Side-chain replacements in a minibinder for Csm2

The target is the CRISPR system Cms protein Csm2 from Bacillaceae.

Target sequence: MMSEKFGKIYFNNRDISIKSADGYMYKVQKKELLNITLSNKEKVYFTPLKNRKDFFATNIYSELAKYFKDHVLILEKCDYDKFCNQTLEYAKRLKAGKVTTSMIRKVYDQINRAKSISEIKRLRPQFAYIAGRNPDNTVRELMHILDYLAKQADLQSNTHLENIKQFMEAVVAYLKFVGDKDN

Starting binder sequence: SSLTPAERAAQVKAEIARARRMLKEQIRFVREDFEEDMREAERKAARGEEDEEDAGLTLEQKKAKLRRNFKNFVKILKKWNRRTVAKLLALL

Structure prediction before any mutation:
């Protein structure tokens, strides 16, 4: 098992590969992209895997998804301006994927009403349901992030609960902001 | 924390009530989506449109698939809720 790396993903006819910052090319199987939609040449994070003579990329996710998976639970220790900038960029990604404020408002309302991480974890079937309905939609990526956060959150942490709520509040606010500007 | 036994029991009972309310809300959410999916299937059929993953299915077969998926997911939600409530009841 090799450590996490990053690079740019390329889509060529039948082949998908990542040109890693380490200088190597990694093959990508379609099954590795079931939960994420990526553009050609987009920066991604991945885990290398050597299988026989070939190098493959596994556990692939976008730079934005990486940021939120790594920082939301510790948001109180993070640079707030960077969080806002990243959330604005994520809102633009959601808008481009035709995700509306209305579409995610129900999930946000459920998260906002939760009184504990235990209640957030009880929403994981709902996250999976929404992801399963939208296999090629950017909302699927958001549900993946939420499922990861719910899975990793400490059951007894009120700080984790507040951070997850703040994340969704920011996503909804910036999605409304970018939607209003694109009239 | 420093809760009395009575306060702890009241907190657990409140969590059970919230878990049951959450189930109702989750089912309502999924039902609303299911009903919209049914309407969209009818609209697409009326327009002559066909989704790649549903190629070759009649309208009625697509609707049957939607009903099965909805029923199966509600069963999953109810199962998760029963486990949650059972765990909470064990704390009383």

All structures here, and the effects of every sequence change, are inferred from computer predictions rather than measured.

Problem: In what direction, if any, would E25D in the binder's first helix move predicted binding to the target?

Solution: No direction; it stays about level. Binder Glu25 forms a salt bridge with target Arg113, and the shorter aspartate keeps it, so either acid seems to serve. The template, meaning the best design so far, remains the starting sequence.

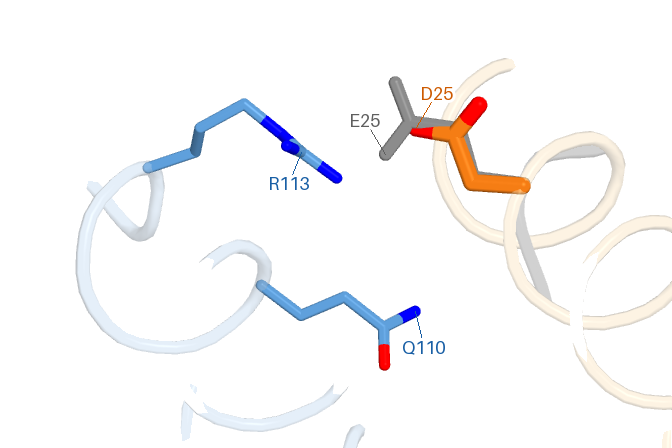
E25D near target Gln110 and Arg113, with the old side chain gray, the new one orange and target residues blue. Here and below, any dashes link polar atoms that lie close in one sampled model; a bond that most other predictions lack is treated as absent in the text.

Problem: I'm curious: does D33E, in the first helix, leave the target bound more firmly in the model than the template does?

Solution: No, about as firmly. Like binder Asp33, glutamate pairs with target Arg133, and it also reaches target Lys106, while binder Phe29 loses touch with target Val107. The added salt bridge brings no net gain, and Asp33 stays.

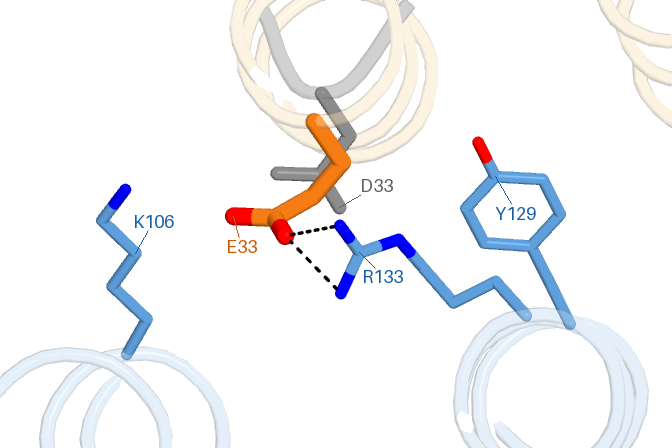
D33E with target Lys106, Tyr129 and Arg133.

Problem: Is the M22F design predicted to bind the target more tightly than the template?

Solution: No; predicted binding is weaker. Met22, on the binder's first helix, rests against target Glu119 and Leu123. The phenylalanine design has no reliable placement, so it is only an inference that a rigid ring fits poorly where a flexible chain lies.

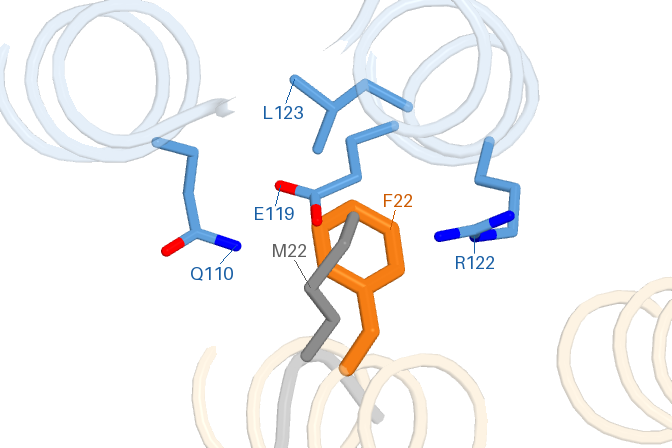
M22F with target Glu119, Arg122 and Leu123.

Problem: Which way, if at all, would R18A move computed binding?

Solution: Downward. From the binder's first helix, Arg18 forms a salt bridge with target Glu119, hydrogen-bonds to the backbone of target Arg113 and leans on target Lys115. Alanine lacks the charge and reach for this, which probably explains the loss, though its design's position on the target is uncertain.

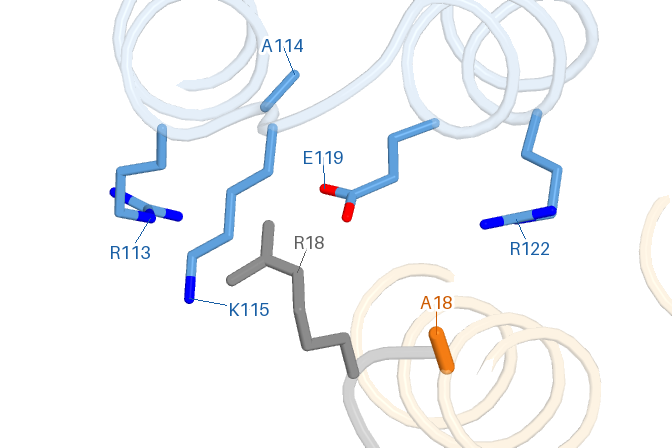
R18A with target Arg113, Lys115 and Glu119.

Problem: Could you tell me whether L77K, in the binder's second helix, is expected to hold the target more firmly?

Solution: No, far less firmly, and the model settles on no convincing complex. Binder Leu77 only grazes target Pro125, so its contacts do not explain the drop. A charge here may disturb the packing of the binder's own helices or repel target Arg122.

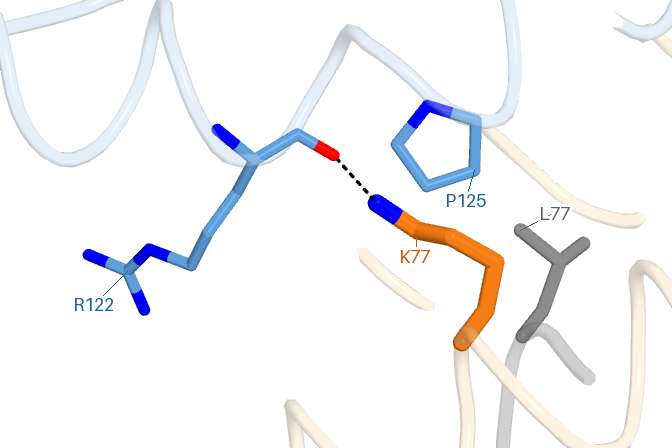
L77K with target Arg122 and Pro125.

Problem: Does the D33L design bind more tightly than the template in the prediction?

Solution: Yes, it is predicted to bind more tightly. Binder Leu33 gives up the salt bridge with target Arg133 but still lies against that residue and now meets target Tyr129, while binder Phe73 gains contact with target Gln126. An aromatic ring and an arginine's hydrocarbon stem can both welcome a nonpolar neighbor, which seems to outweigh the charge pairing. This design becomes the template.

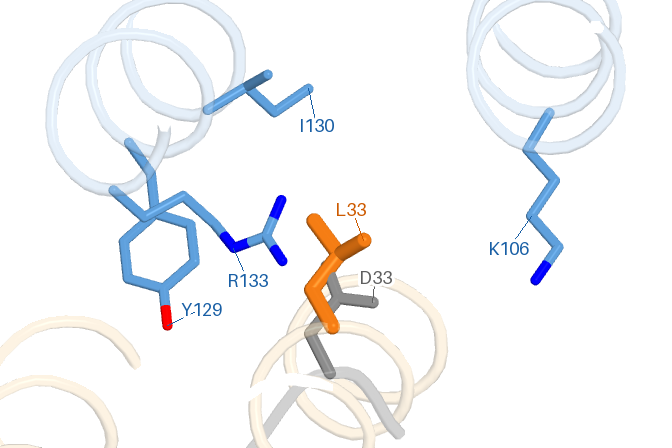
D33L with target Tyr129, Ile130 and Arg133.

Problem: In what direction, if any, would R18Q shift modelled binding?

Solution: Downward. In the template, binder Arg18 touches target Lys115 and pairs with target Glu119, whereas the shorter, neutral glutamine merely brushes Glu119. Polarity alone appears to be a poor substitute for a long, positive side chain.

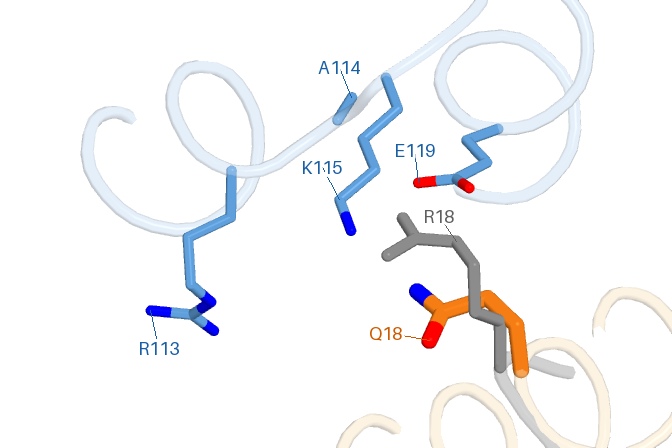
R18Q with target Lys115 and Glu119.

Problem: I would appreciate your insight: does E32L, in the first helix, give a firmer predicted hold on the target?

Solution: No, the predicted hold is about the same. Binder Glu32 has a salt bridge with target Lys106, which leucine hardly reaches. Elsewhere, binder Arg18 regains its hydrogen bond to the backbone of target Arg113 but sits near the like charge of target Lys115. The bridge looks dispensable, but the template is unchanged.

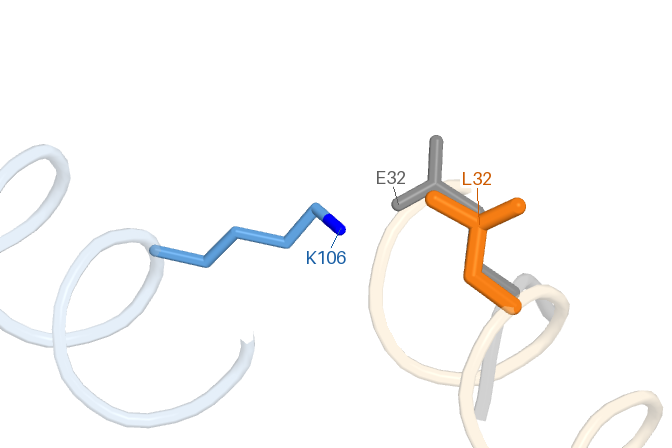
E32L with target Lys106.

Problem: Is the R18V design expected to bind more tightly than the template?

Solution: No; expected binding is weaker. Binder Val18 still touches target Glu119, but arginine's salt bridge and its contact with target Lys115 are gone. Nonpolar contact with an acid apparently cannot stand in for the pairing of charges.

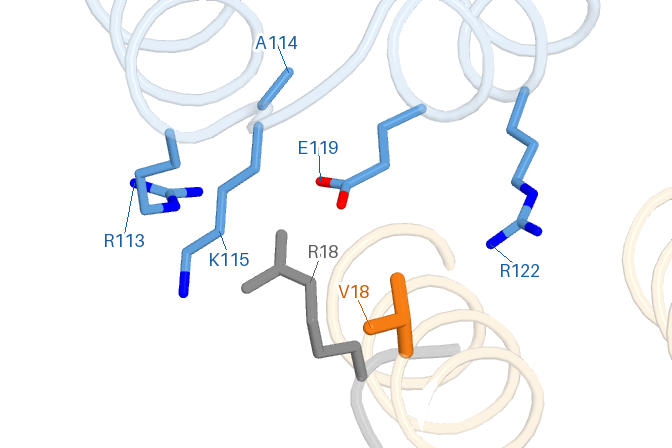
R18V with target Lys115, Glu119 and Arg122.

Problem: Where, if anywhere, would F29Q take predicted binding?

Solution: Steeply downward. Phe29, on the binder's first helix, nestles among target Lys106, Val107, Gln110, Gln126 and Ile130. The glutamine design cannot be placed with confidence, plausibly because a polar amide cannot replace the ring's broad nonpolar surface.

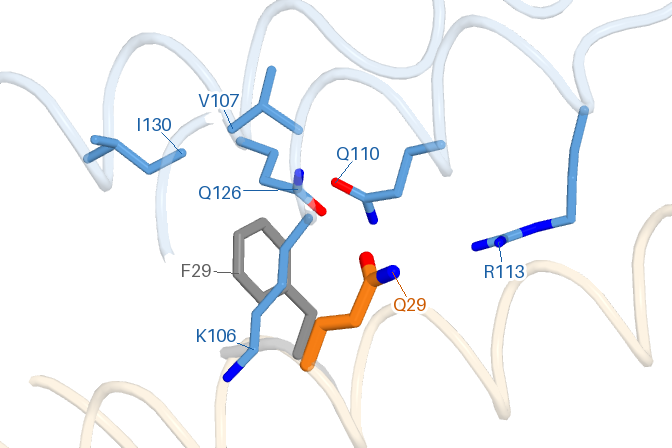
F29Q laid onto the template's pose, with target Val107, Gln110, Gln126 and Ile130.

Problem: I wonder, does F29P leave the target more firmly bound in the model?

Solution: No, far less firmly, and again no trustworthy arrangement emerges. Proline removes the ring that spans target Val107 and Ile130, and it may also kink the binder's helix. Since helix-compatible glutamine fares badly too, losing the ring may be reason enough.

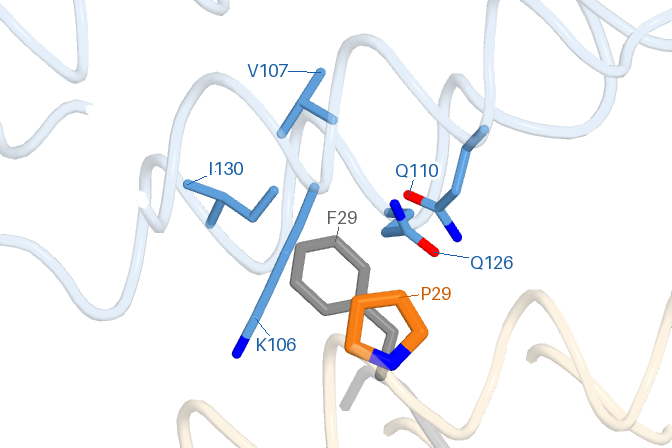
F29P laid onto the template's pose, with target Lys106, Val107 and Ile130.

Problem: With respect to the target, is the L33F design computed to bind more tightly than the template?

Solution: No; computed binding is weaker. Binder Phe33 keeps contact with target Arg133 and reaches target Met103 and Ile130, but leaves target Tyr129. Binder Phe73 loses target Gln126, binder Leu77 meets target Pro125, and binder Arg18 nears the positive target Lys115. The larger ring seems to shift the fit across the interface.

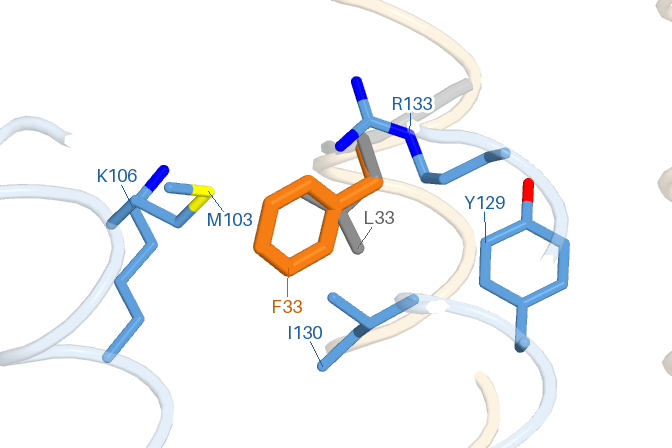
L33F with target Met103, Tyr129, Ile130 and Arg133.

Problem: In what direction, if any, would E32Q move predicted binding?

Solution: No direction; it essentially stays put. Binder Gln32 has glutamate's shape without its charge and only skims target Lys106. As with leucine, losing this salt bridge seems to cost little, and the template keeps Glu32.

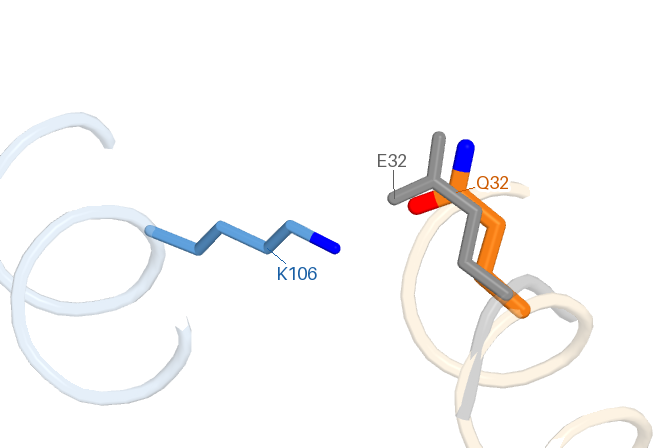
E32Q with target Lys106.

Problem: I'm curious whether Q26Y, in the first helix, is predicted to hold the target more firmly. Is it?

Solution: No, far less firmly. Binder Gln26 hydrogen-bonds to the backbone of target Arg122. Tyrosine trades that bond for contact with target Gln110, Leu123 and Gln126, while binder Met22 comes away from target Arg122 and Leu123. The added bulk probably displaces its neighbor as well as removing a well-placed bond.

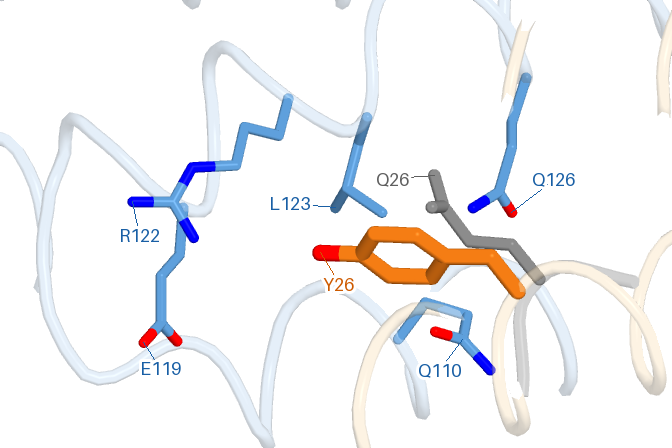
Q26Y with target Gln110, Arg122, Leu123 and Gln126.

Problem: Does the model have the R18E design binding more tightly than the template?

Solution: No; modelled binding is far weaker. Binder Glu18 puts a negative charge against target Glu119, where arginine supplies a salt bridge, and binder Phe29 loses target Val107. Repulsion would explain why this replacement costs more than the neutral ones.

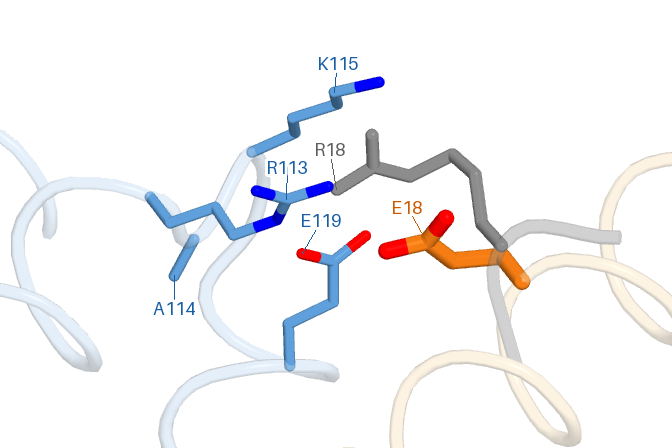
R18E with target Lys115 and Glu119.

Problem: Which way, if at all, would Q26N move expected binding?

Solution: Sharply downward. Binder Asn26 keeps the amide but is a carbon shorter, and it bonds to target Gln110 and touches target Gln126 instead of reaching the backbone of target Arg122. Binder Phe29 also loses target Val107. Together with the tyrosine result, this suggests that the backbone bond matters and needs glutamine's length.

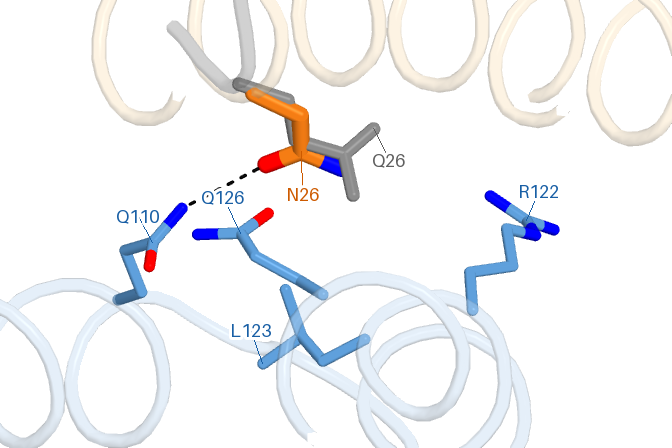
Q26N with target Gln110, Arg122 and Gln126.

Problem: May I have your insight on whether M22Q leaves the target more firmly bound in the prediction?

Solution: Yes, more firmly. Binder Met22 lies against target Arg122 and Leu123, whereas Gln22 hydrogen-bonds to Arg122 and to the backbone of target Glu119. Binder Arg18 also recovers its bond to the backbone of target Arg113. A similarly sized, flexible chain seems to profit from polar groups that methionine leaves unused. M22Q joins D33L in the template.

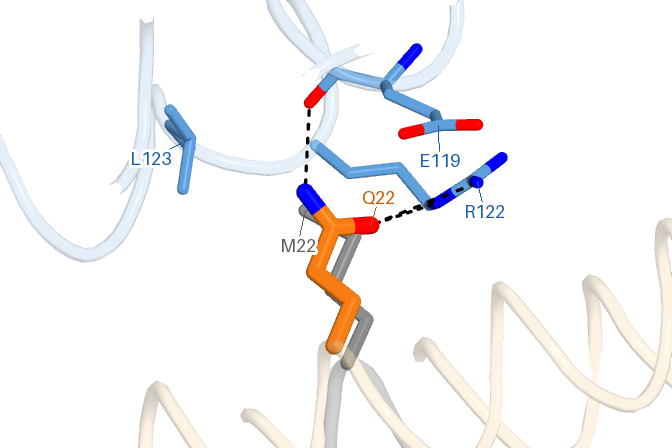
M22Q with target Glu119, Arg122 and Leu123.

Problem: Is the W80L design predicted to bind the target more tightly than the template?

Solution: Yes, predicted binding is tighter. On the binder's second helix, Trp80 and Leu80 both sit against target Pro125, so the contacts do not explain the gain. Perhaps the smaller side chain lets the helix settle more comfortably. The replacement is kept.

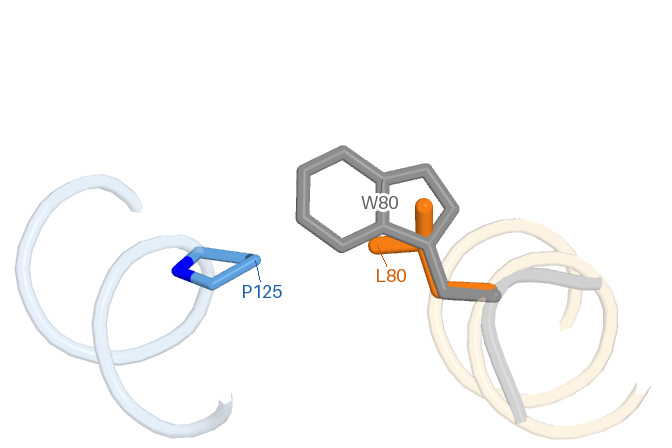
W80L with target Pro125.

The best design overall is M22Q+D33L+W80L, which has a confidently modelled interface and is predicted to bind far better than the starting binder.

Final binder sequence: SSLTPAERAAQVKAEIARARRQLKEQIRFVRELFEEDMREAERKAARGEEDEEDAGLTLEQKKAKLRRNFKNFVKILKKLNRRTVAKLLALL

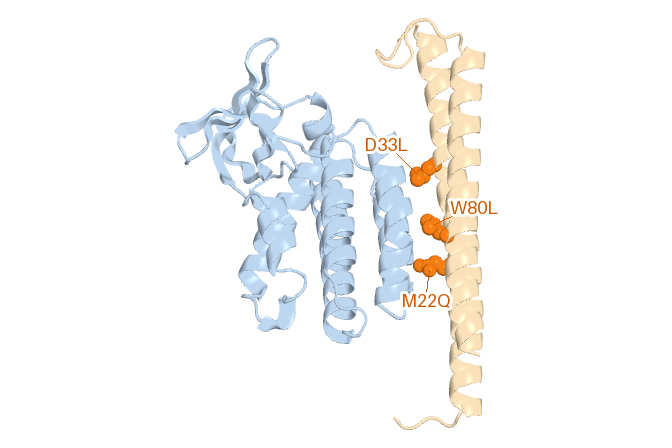
The whole final complex, with the target pale blue, the binder pale orange and the side chains that differ from the start as orange spheres.

For this target, the predictions favor an interface carried mainly by the binder's first helix. They call for a long, positive Arg18 facing target Glu119, a Gln26 that reaches the backbone of target Arg122, and an aromatic Phe29 against target Val107 and Ile130. At binder position 22 they prefer hydrogen-bonding glutamine, and at positions 33 and 80 a medium-sized nonpolar leucine, lying in the final complex against target Ile130 and Arg133 and against target Pro125, respectively.

Salt bridges appear unequal in value: the one from binder Arg18 seems important, whereas binder position 32 tolerates neutral residues and position 25 accepts either acid. On the binder, the predictions argue against neutral or especially acidic replacements at 18, phenylalanine at 22 or 33, a shorter or bulkier side chain at 26, loss of the ring at 29, and lysine in place of Leu77.